The starting design is a nanobody that meets its target, a phenylacetic acid catabolic protein from Chloroflexota, with all three CDR loops.

Target: MTGTAAARIDNAALFAVLASLADNKQAIGRRYAYWANGAPALEAAVAAAAMTQDEIGHARTLYPLLEDFAQAAADPRQVAPETRTLRYHLAFLDSEFASWSDFVATNFLLDGALTTFFEAAQHSAYEPLRQRARKIVQEEQVHRTHAEGWVRRLAKAGGAVRQALVSSLQRLWQETLCWFGPDDDPVMSQLYREGFIDAPPAELRSRYLQRVMPLLESLAIEMPARFDPESKRWLPGEALPWERWEAGSRRLRPAGQEATEEEQP

Starting nanobody: QVQLVESGGGLVQAGGSLRLSCAASGYISSVNYMGWYRQAPGKERELVAGINLRGGSTYYADSVKGRFTISRDNAKNTVYLQMNSLKPEDTAVYYCAAKEYSRRIIYYWGQGTQVTVSS

Folding the sequences together gives this model.
Amino acid sequence: MTGTAAARIDNAALFAVLASLADNKQAIGRRYAYWANGAPALEAAVAAAAMTQDEIGHARTLYPLLEDFAQAAADPRQVAPETRTLRYHLAFLDSEFASWSDFVATNFLLDGALTTFFEAAQHSAYEPLRQRARKIVQEEQVHRTHAEGWVRRLAKAGGAVRQALVSSLQRLWQETLCWFGPDDDPVMSQLYREGFIDAPPAELRSRYLQRVMPLLESLAIEMPARFDPESKRWLPGEALPWERWEAGSRRLRPAGQEATEEEQP
Amino acid sequence: QVQLVESGGGLVQAGGSLRLSCAASGYISSVNYMGWYRQAPGKERELVAGINLRGGSTYYADSVKGRFTISRDNAKNTVYLQMNSLKPEDTAVYYCAAKEYSRRIIYYWGQGTQVTVSS
């Protein structure tokens, strides 16, 4: 009756966010894998190896969803393993981590931002996303415990060790806040309107800040964020650099680089 | 197949209220989202309010926030749109829609019900 053999999902916004989630998970896993041998202690190395497996596993469950979309045929980079180019991940992941503090910052901030998204999708109207979000959120509890433990440990060590942590957090700060898109982002707003997630981009960003700021404040680590007592919500503490937002790849272009052709009509 | 039957439309003075109902029947187990759209003469159909049947979260267009409330009755498979503080610009045919989100997106539409707000 309906054209079952020819019907694919035609939803560019959902495709773009799923591709970004999958690429970020894959890229995180690749960056974590190096540190299974380079971690500062045996228990950190074991945790890095375990979290590598988790992140690659999350990506492995997300990539197949892209094949159901009409957009997959127009963007073969995302579905064919031999042509897959990781383009939808944060620029911070373009390079190997320079230190353990980069690992910890990624574990605390970026993994936390993606988890904030999956928390908003646990009741998604899109069943494949709902199922994956529920499992990912459960697994991320261990990642969060590990990340927060290491943030405390590095911060309390003081001196150069603390400063390296703060520097890593600072370098990743804007990219994770911008990942949700501008407040009027048509992509995330469409996901909200269609019931794929339960909040618009501004609210997701606020939930993310609520996730990370209590620990940072308790350690006297200052980041550009402010708590608004009227709304009882965390907000960015500075203007975000939306002039560097590349909507097509859903990432922040590194400062001083030219915009790619994908961001030009 | 999924069938949608709207009711509750009519004529009302500005500032008044109406409650629209949309009863769903048929193979409804795969329906994950329901919403109300409206179309005024000469304008495109627009989403007014939606509700996620899996978690109960809701969406409202800016033009109706604070005035309209979408809700559901799980026992009756019915979605309601409570429309308060009605304005003449709310005049439109209101359509109930149901969506199936799985490996495809399938839309089901009701016949529509007229809402007319006089000044």
């Amino acid at each position: 009756m309906t054209g079952t053999a020819a019907a694919r999902i035609d939803n560019a916004a959902l495709f773009a966010v799923l591709a970004s989630l999958a690429d970020n998970k894959q890229a995180i896993g690749r960056r974590y894998a190096y540190w299974a041998n380079g971690a500062p202690a045996l228990e950190a190395a074991v945790a890095a190896a375990a979290m590598t497996q988790d992140e690659i596993g999350h990506a492995r469950t997300l990539y197949p969803l892209l094949e159901d979309f009409a957009q997959a045929a127009a963007d073969p980079r995302q579905v064919a393993p031999e042509t897959r180019t990781l383009r939808y991940h944060l620029a911070f992941l373009d390079s190997e981590f320079a230190s353990w503090s980069d690992f910890v910052a990624t574990n605390f901030l970026l993994d936390g931002a993606l988890t904030t998204f999956f928390e908003a999708a646990q009741h998604s109207a899109y069943e494949p996303l709902r199922q994956r979000a529920r499992k990912i959120v459960q697994e991320e509890q261990v990642h969060r415990t590990h990340a927060e433990g290491w943030v405390r440990r590095l911060a309390k060590a003081g001196g150069a060790v603390r400063q390296a942590l703060v520097s890593s957090l600072q370098r990743l700060w804007q990219e994770t806040l911008c990942w949700f898109g501008p407040d009027d982002d048509p992509v995330m707003s469409q996901l909200y309107r269609e019931g794929f997630i339960d909040a618009p981009p501004a609210e997701l960003r606020s939930r993310y800040l609520q996730r990370v700021m209590p620990l940072l404040e308790s350690l006297a680590i200052e980041m550009p964020a402010r708590f608004d007592p009227e709304s009882k919500r965390w907000l960015p503490g500075e203007a975000l650099p939306w002039e560097r937002w590349e909507a097509g790849s859903r990432r922040l272009r590194p400062a001083g680089q030219e915009a790619t052709e994908e961001e030009q009509p | 197949q999924v069938q949608l039957v709207e009711s509750g439309g009519g004529l009302v003075q500005a500032g008044g209220s109406l409650r629209l109902s949309c009863a769903a029947s048929g193979y409804i187990s795969s329906v994950n989202y329901m919403g109300w759209y409206r179309q005024a003469p000469g304008k495109e159909r627009e989403l007014v309010a939606g509700i996620n049947l899996r978690g109960g979260s809701t969406y409202y267009a800016d033009s109706v926030k604070g005035r309209f409330t979408i809700s559901r009755d799980n026992a009756k498979n019915t979605v309601y749109l409570q429309m308060n503080s009605l304005k003449p610009e709310d005049t439109a045919v209101y359509y109930c829609a149901a969506k199936e989100y799985s490996r495809r997106i399938i839309y089901y539409w009701g016949q529509g019900t007229q809402v007319t707000v006089s000044s």

Numbering runs sequentially along each chain. All structures and outcomes here are computed predictions, not measurements.

Binder N32 and N52 hydrogen-bond to the target's backbone around A125, while binder Y33 and Y59 lie against the target's Y192–G195 stretch. In CDR3, Y101 rests on target A125, Y126 and F196, I105 touches target I9, and R103 forms a salt bridge with target D68. Each candidate is compared with the incumbent, the best design so far.

The candidate with G55Q in CDR2 and R104S in CDR3 is predicted to bind far worse than the start. Binder G55 only grazes target H123, and R104 brushes target G3, A7 and I9. The candidate has no reliable pose, and such light contacts do not explain why.

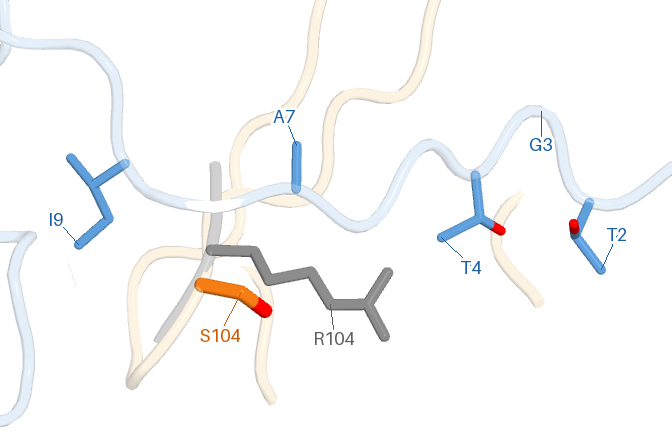
R104S near target G3, A7 and I9, with the old side chain gray, the new one orange and target residues blue. In every panel, a dashed line is a polar contact in that particular model; the discussion ignores those that don't recur across predictions.

Following T58I in CDR2 and I106S in CDR3, predicted binding is enhanced, and this candidate becomes the incumbent. Binder position 58 keeps its backbone hydrogen bond to target Y192, and neither residue at 106 makes steady contact. Elsewhere, binder R103 settles against target D68 and Y33 leaves target A125. The benefit may be indirect and cannot be assigned to either substitution.

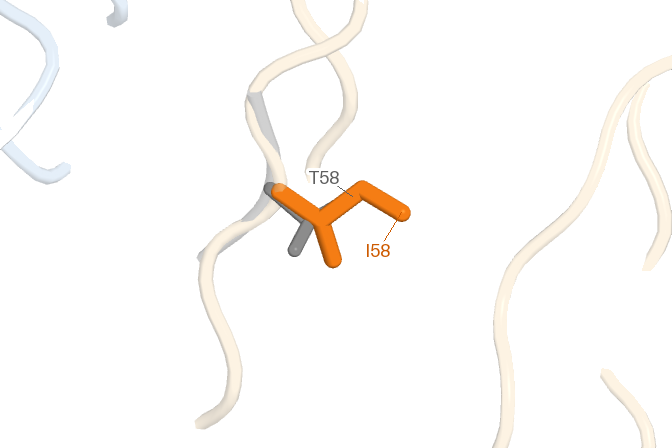
T58I, with no target residue close enough to draw.

Introducing Y59F into CDR2 leaves predicted affinity about the same, so the incumbent stays. Phenylalanine lies against target Y192 and R193 just as tyrosine does, suggesting that the hydroxyl contributes little.

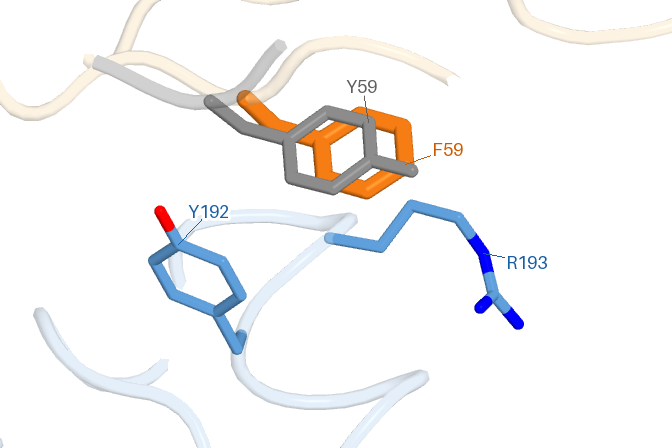
Y59F beside target Y192 and R193.

N32D in CDR1, together with Y101K, greatly weakens predicted affinity. Binder D32 gains a salt bridge to target R130, but K101 merely skims target E127 and R130. Gone are the tyrosine's contacts with target A125, Y126 and F196 and its hydrogen bonds to E127 and E194. Binder I105 now touches target Y126 and F196, but the new contacts apparently fail to compensate.

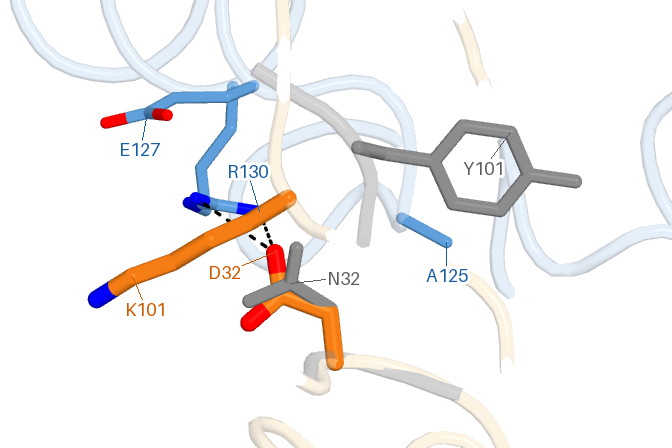
Y101K and N32D near target A125, E127 and R130, with the old binder laid onto the new pose.

With Y101W and S102N, predicted binding stays put, and neither is adopted. Binder W101 retains target Y126 and F196 and the backbone bond to E127, though it loses A125 and the bond to E194. Position 102 remains marginal to the interface. A different aromatic ring seems acceptable at 101.

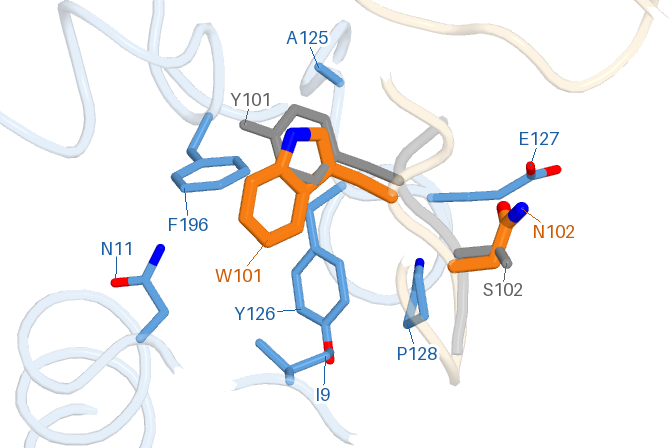
Y101W and S102N among target I9, A125, Y126, E127, P128 and F196.

The modelled grip of the Y107E candidate tightens, making it the new incumbent. Neither tyrosine nor glutamate at this CDR3 position touches the target steadily, so contacts offer no explanation. An effect on loop shape or overall charge is possible.

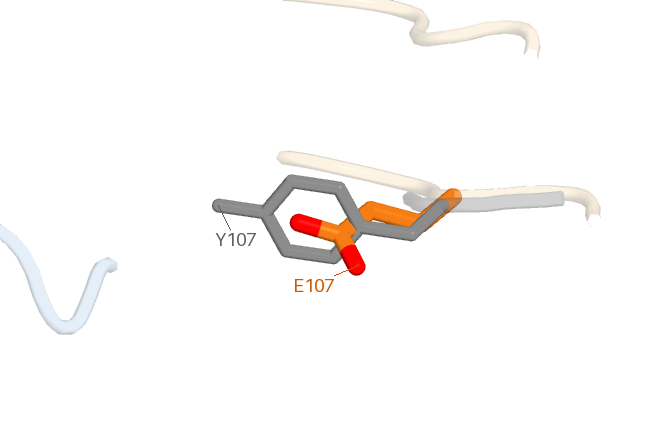
Y107E, with no target residue within drawing range.

The candidate combining Y59S and R104G is predicted to bind worse than the incumbent. Binder S59 still meets target Y192 and R193, even adding a hydrogen bond to the R193 backbone, while G104 loosens the arginine's contact with target A7. Binder N32 and Y101 also lose hydrogen bonds to target A125 and E194, respectively. Reduced contact area or a more flexible CDR3 could be responsible.

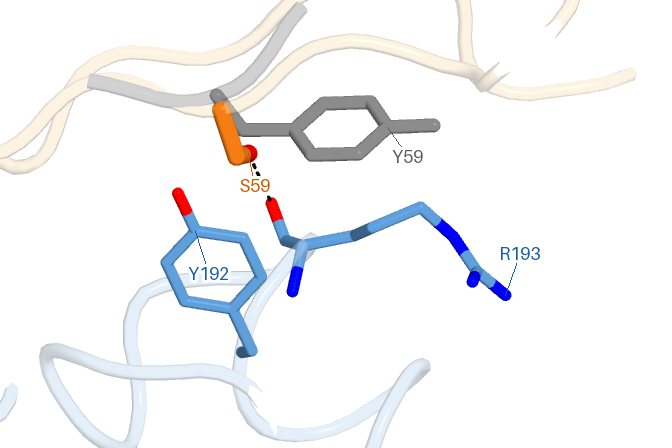
Y59S beside target Y192 and R193.

Following Y33L in CDR1 and Y59Q, predicted binding is sharply reduced. In the incumbent, binder Y33 covers target A125, E194 and G195 and bonds to the R193 backbone, with binder Y59 against Y192 and R193. The candidate cannot be placed with confidence. Removing both rings from this patch may be too much, although their separate shares are unknown.

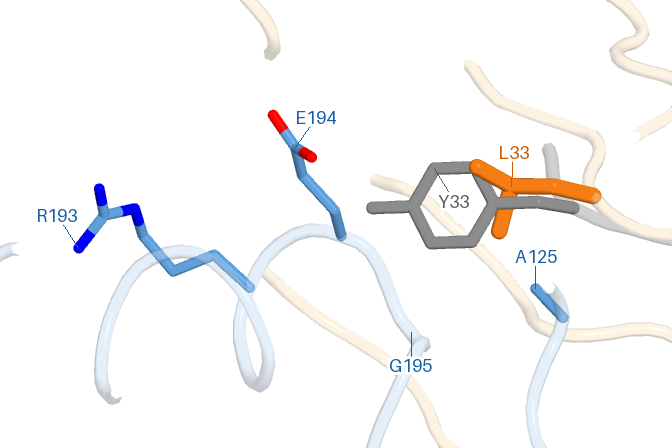
Y33L with target A125, R193, E194 and G195.

Introducing Y33F with S57G in CDR2 leaves predicted affinity essentially unchanged, and the incumbent stands. Binder F33 keeps only the contact with target E194 and has no hydroxyl to bond to R193, while G57 gives up target D198. Those lost contacts appear dispensable here, where position 33 remains aromatic.

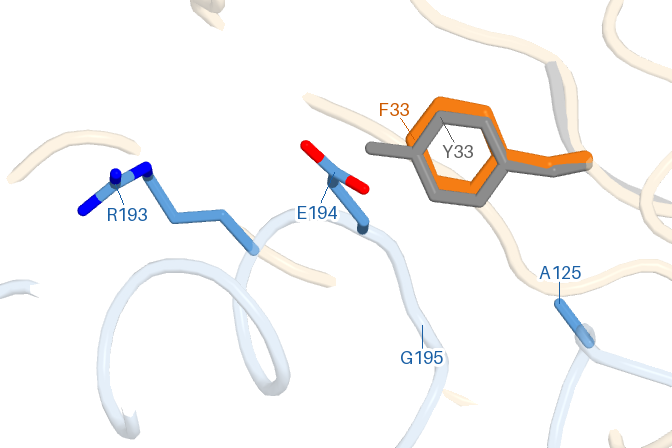
Y33F with target A125, R193, E194 and G195.

R54Y in CDR2, paired with Y101K, weakens predicted affinity. Binder Y54 removes a positive charge near target R130, touches H123, R130 and R134, and hydrogen-bonds to R134. This time binder K101 preserves the contacts with target A125, Y126 and F196, while N52 loses its bond to target G195. The contacts do not clearly explain the decline, though lysine may cover the aromatic patch less well than a ring.

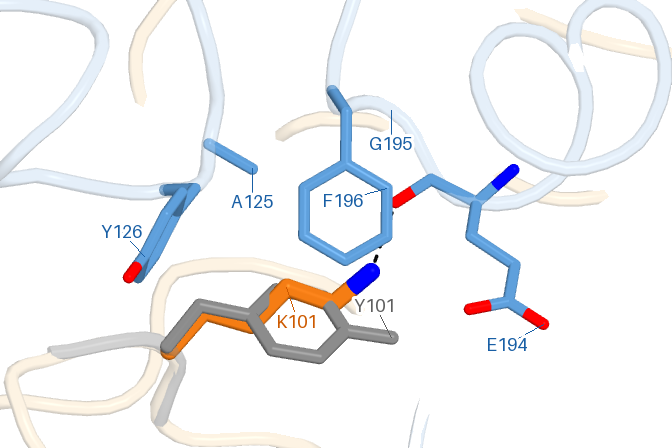
Y101K among target A125, Y126, E194, G195 and F196.

With Y101K and I105F, predicted binding goes down steeply. The incumbent's Y101 lies on target Y126 and F196 and its I105 on target I9, whereas the candidate finds no dependable pose. Lysine at 101 recurs in three weaker candidates, making it the likely liability, although it never appears alone.

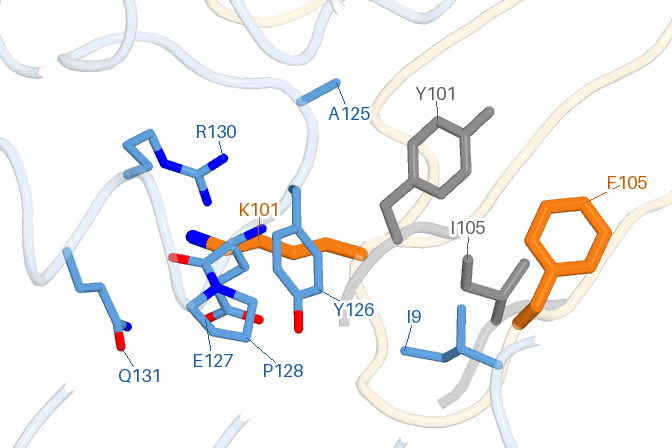
Y101K and I105F near target I9, Y126, E127 and R130, with the variant laid onto the earlier design's pose.

The modelled grip of the candidate carrying I58L and R104H neither tightens nor loosens, and it is set aside. Binder L58 loses the backbone bond to target Y192, and H104 only brushes target A7 and I9. Neither that bond nor arginine at 104 seems essential.

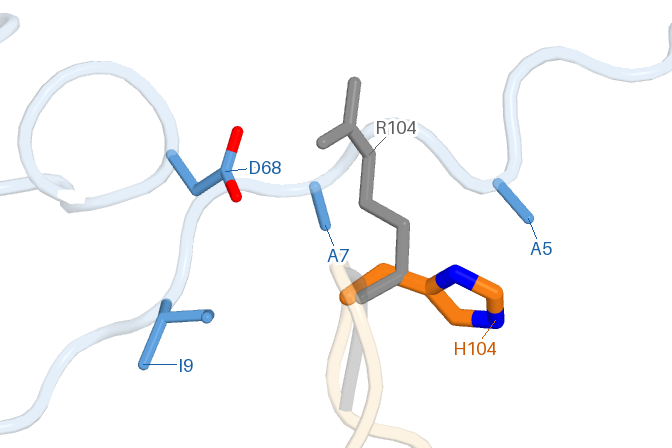
R104H near target A5, A7, I9 and D68.

The candidate with S102Y and I105F is predicted to bind better and becomes the incumbent. Binder Y102 leans on target E127, which serine hardly reaches. Binder F105 extends the isoleucine's contact with target I9 to L14, Y126 and F196. Greater hydrophobic burial plausibly outweighs the hydrogen bonds lost from binder N52 to target G195 and binder Y101 to target E194. The credit belongs to the pair, but F105 is clearly accommodated when Y101 remains.

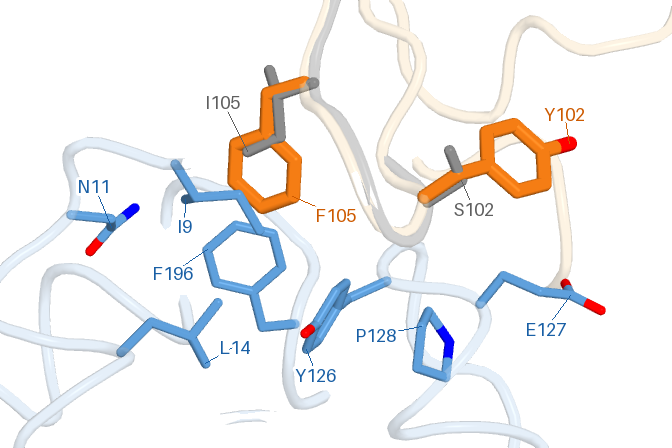
I105F and S102Y among target I9, L14, Y126, E127, P128 and F196.

Following S57P, predicted binding is reduced, and the incumbent is kept. Binder P57 presses against target G195 and D198, where serine only grazes D198, but binder F105 loses target L14. Proline's rigidity may shift the fit at a cost greater than its local gain.

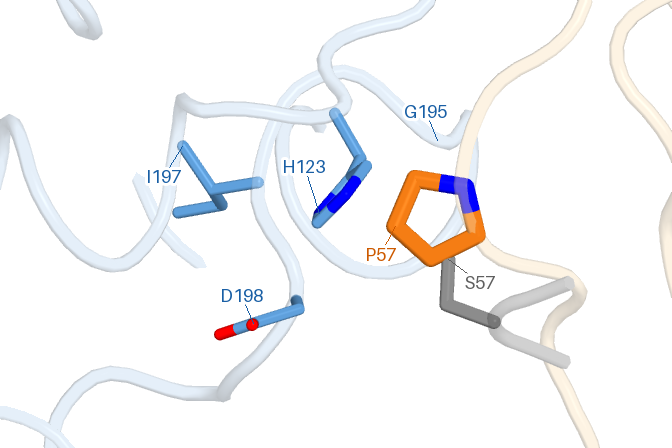
S57P near target H123, G195, I197 and D198.

The best design overall carries T58I, S102Y, I105F, I106S and Y107E. Its modelled interface is confident, and it is predicted to bind far better than the start.

Final nanobody: QVQLVESGGGLVQAGGSLRLSCAASGYISSVNYMGWYRQAPGKERELVAGINLRGGSIYYADSVKGRFTISRDNAKNTVYLQMNSLKPEDTAVYYCAAKEYYRRFSEYWGQGTQVTVSS

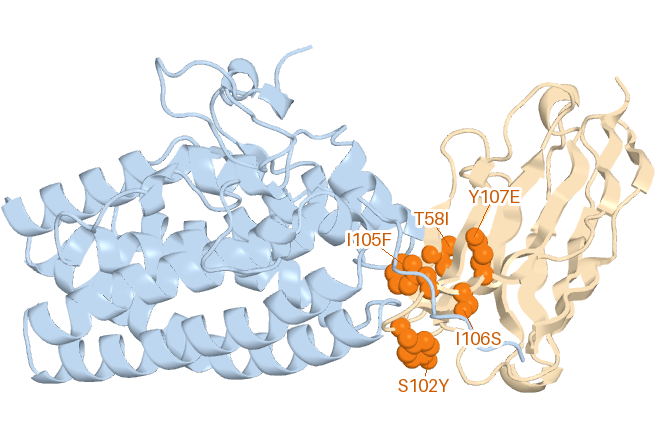
The final complex, with the target pale blue, the binder pale orange and side chains that differ from the start as orange spheres.

For this target, the predictions favor aromatic side chains at binder 101 and 105, covering the patch formed by target I9, L14, Y126 and F196, with Y102 alongside target E127. They also favor keeping rings at binder 33 and 59 against target Y192–G195, where the hydroxyls appear optional. The final model retains binder N32 and N52 for hydrogen bonds to the target backbone, and R103 and R104 for salt bridges to target D68, though histidine is tolerated at 104. Binder I58, S106 and E107 accompany predicted gains without an evident side-chain partner. The predictions argue against proline at 57 and, from paired substitutions only, against lysine at 101, losing both rings at 33 and 59, and shrinking 104 to serine or glycine.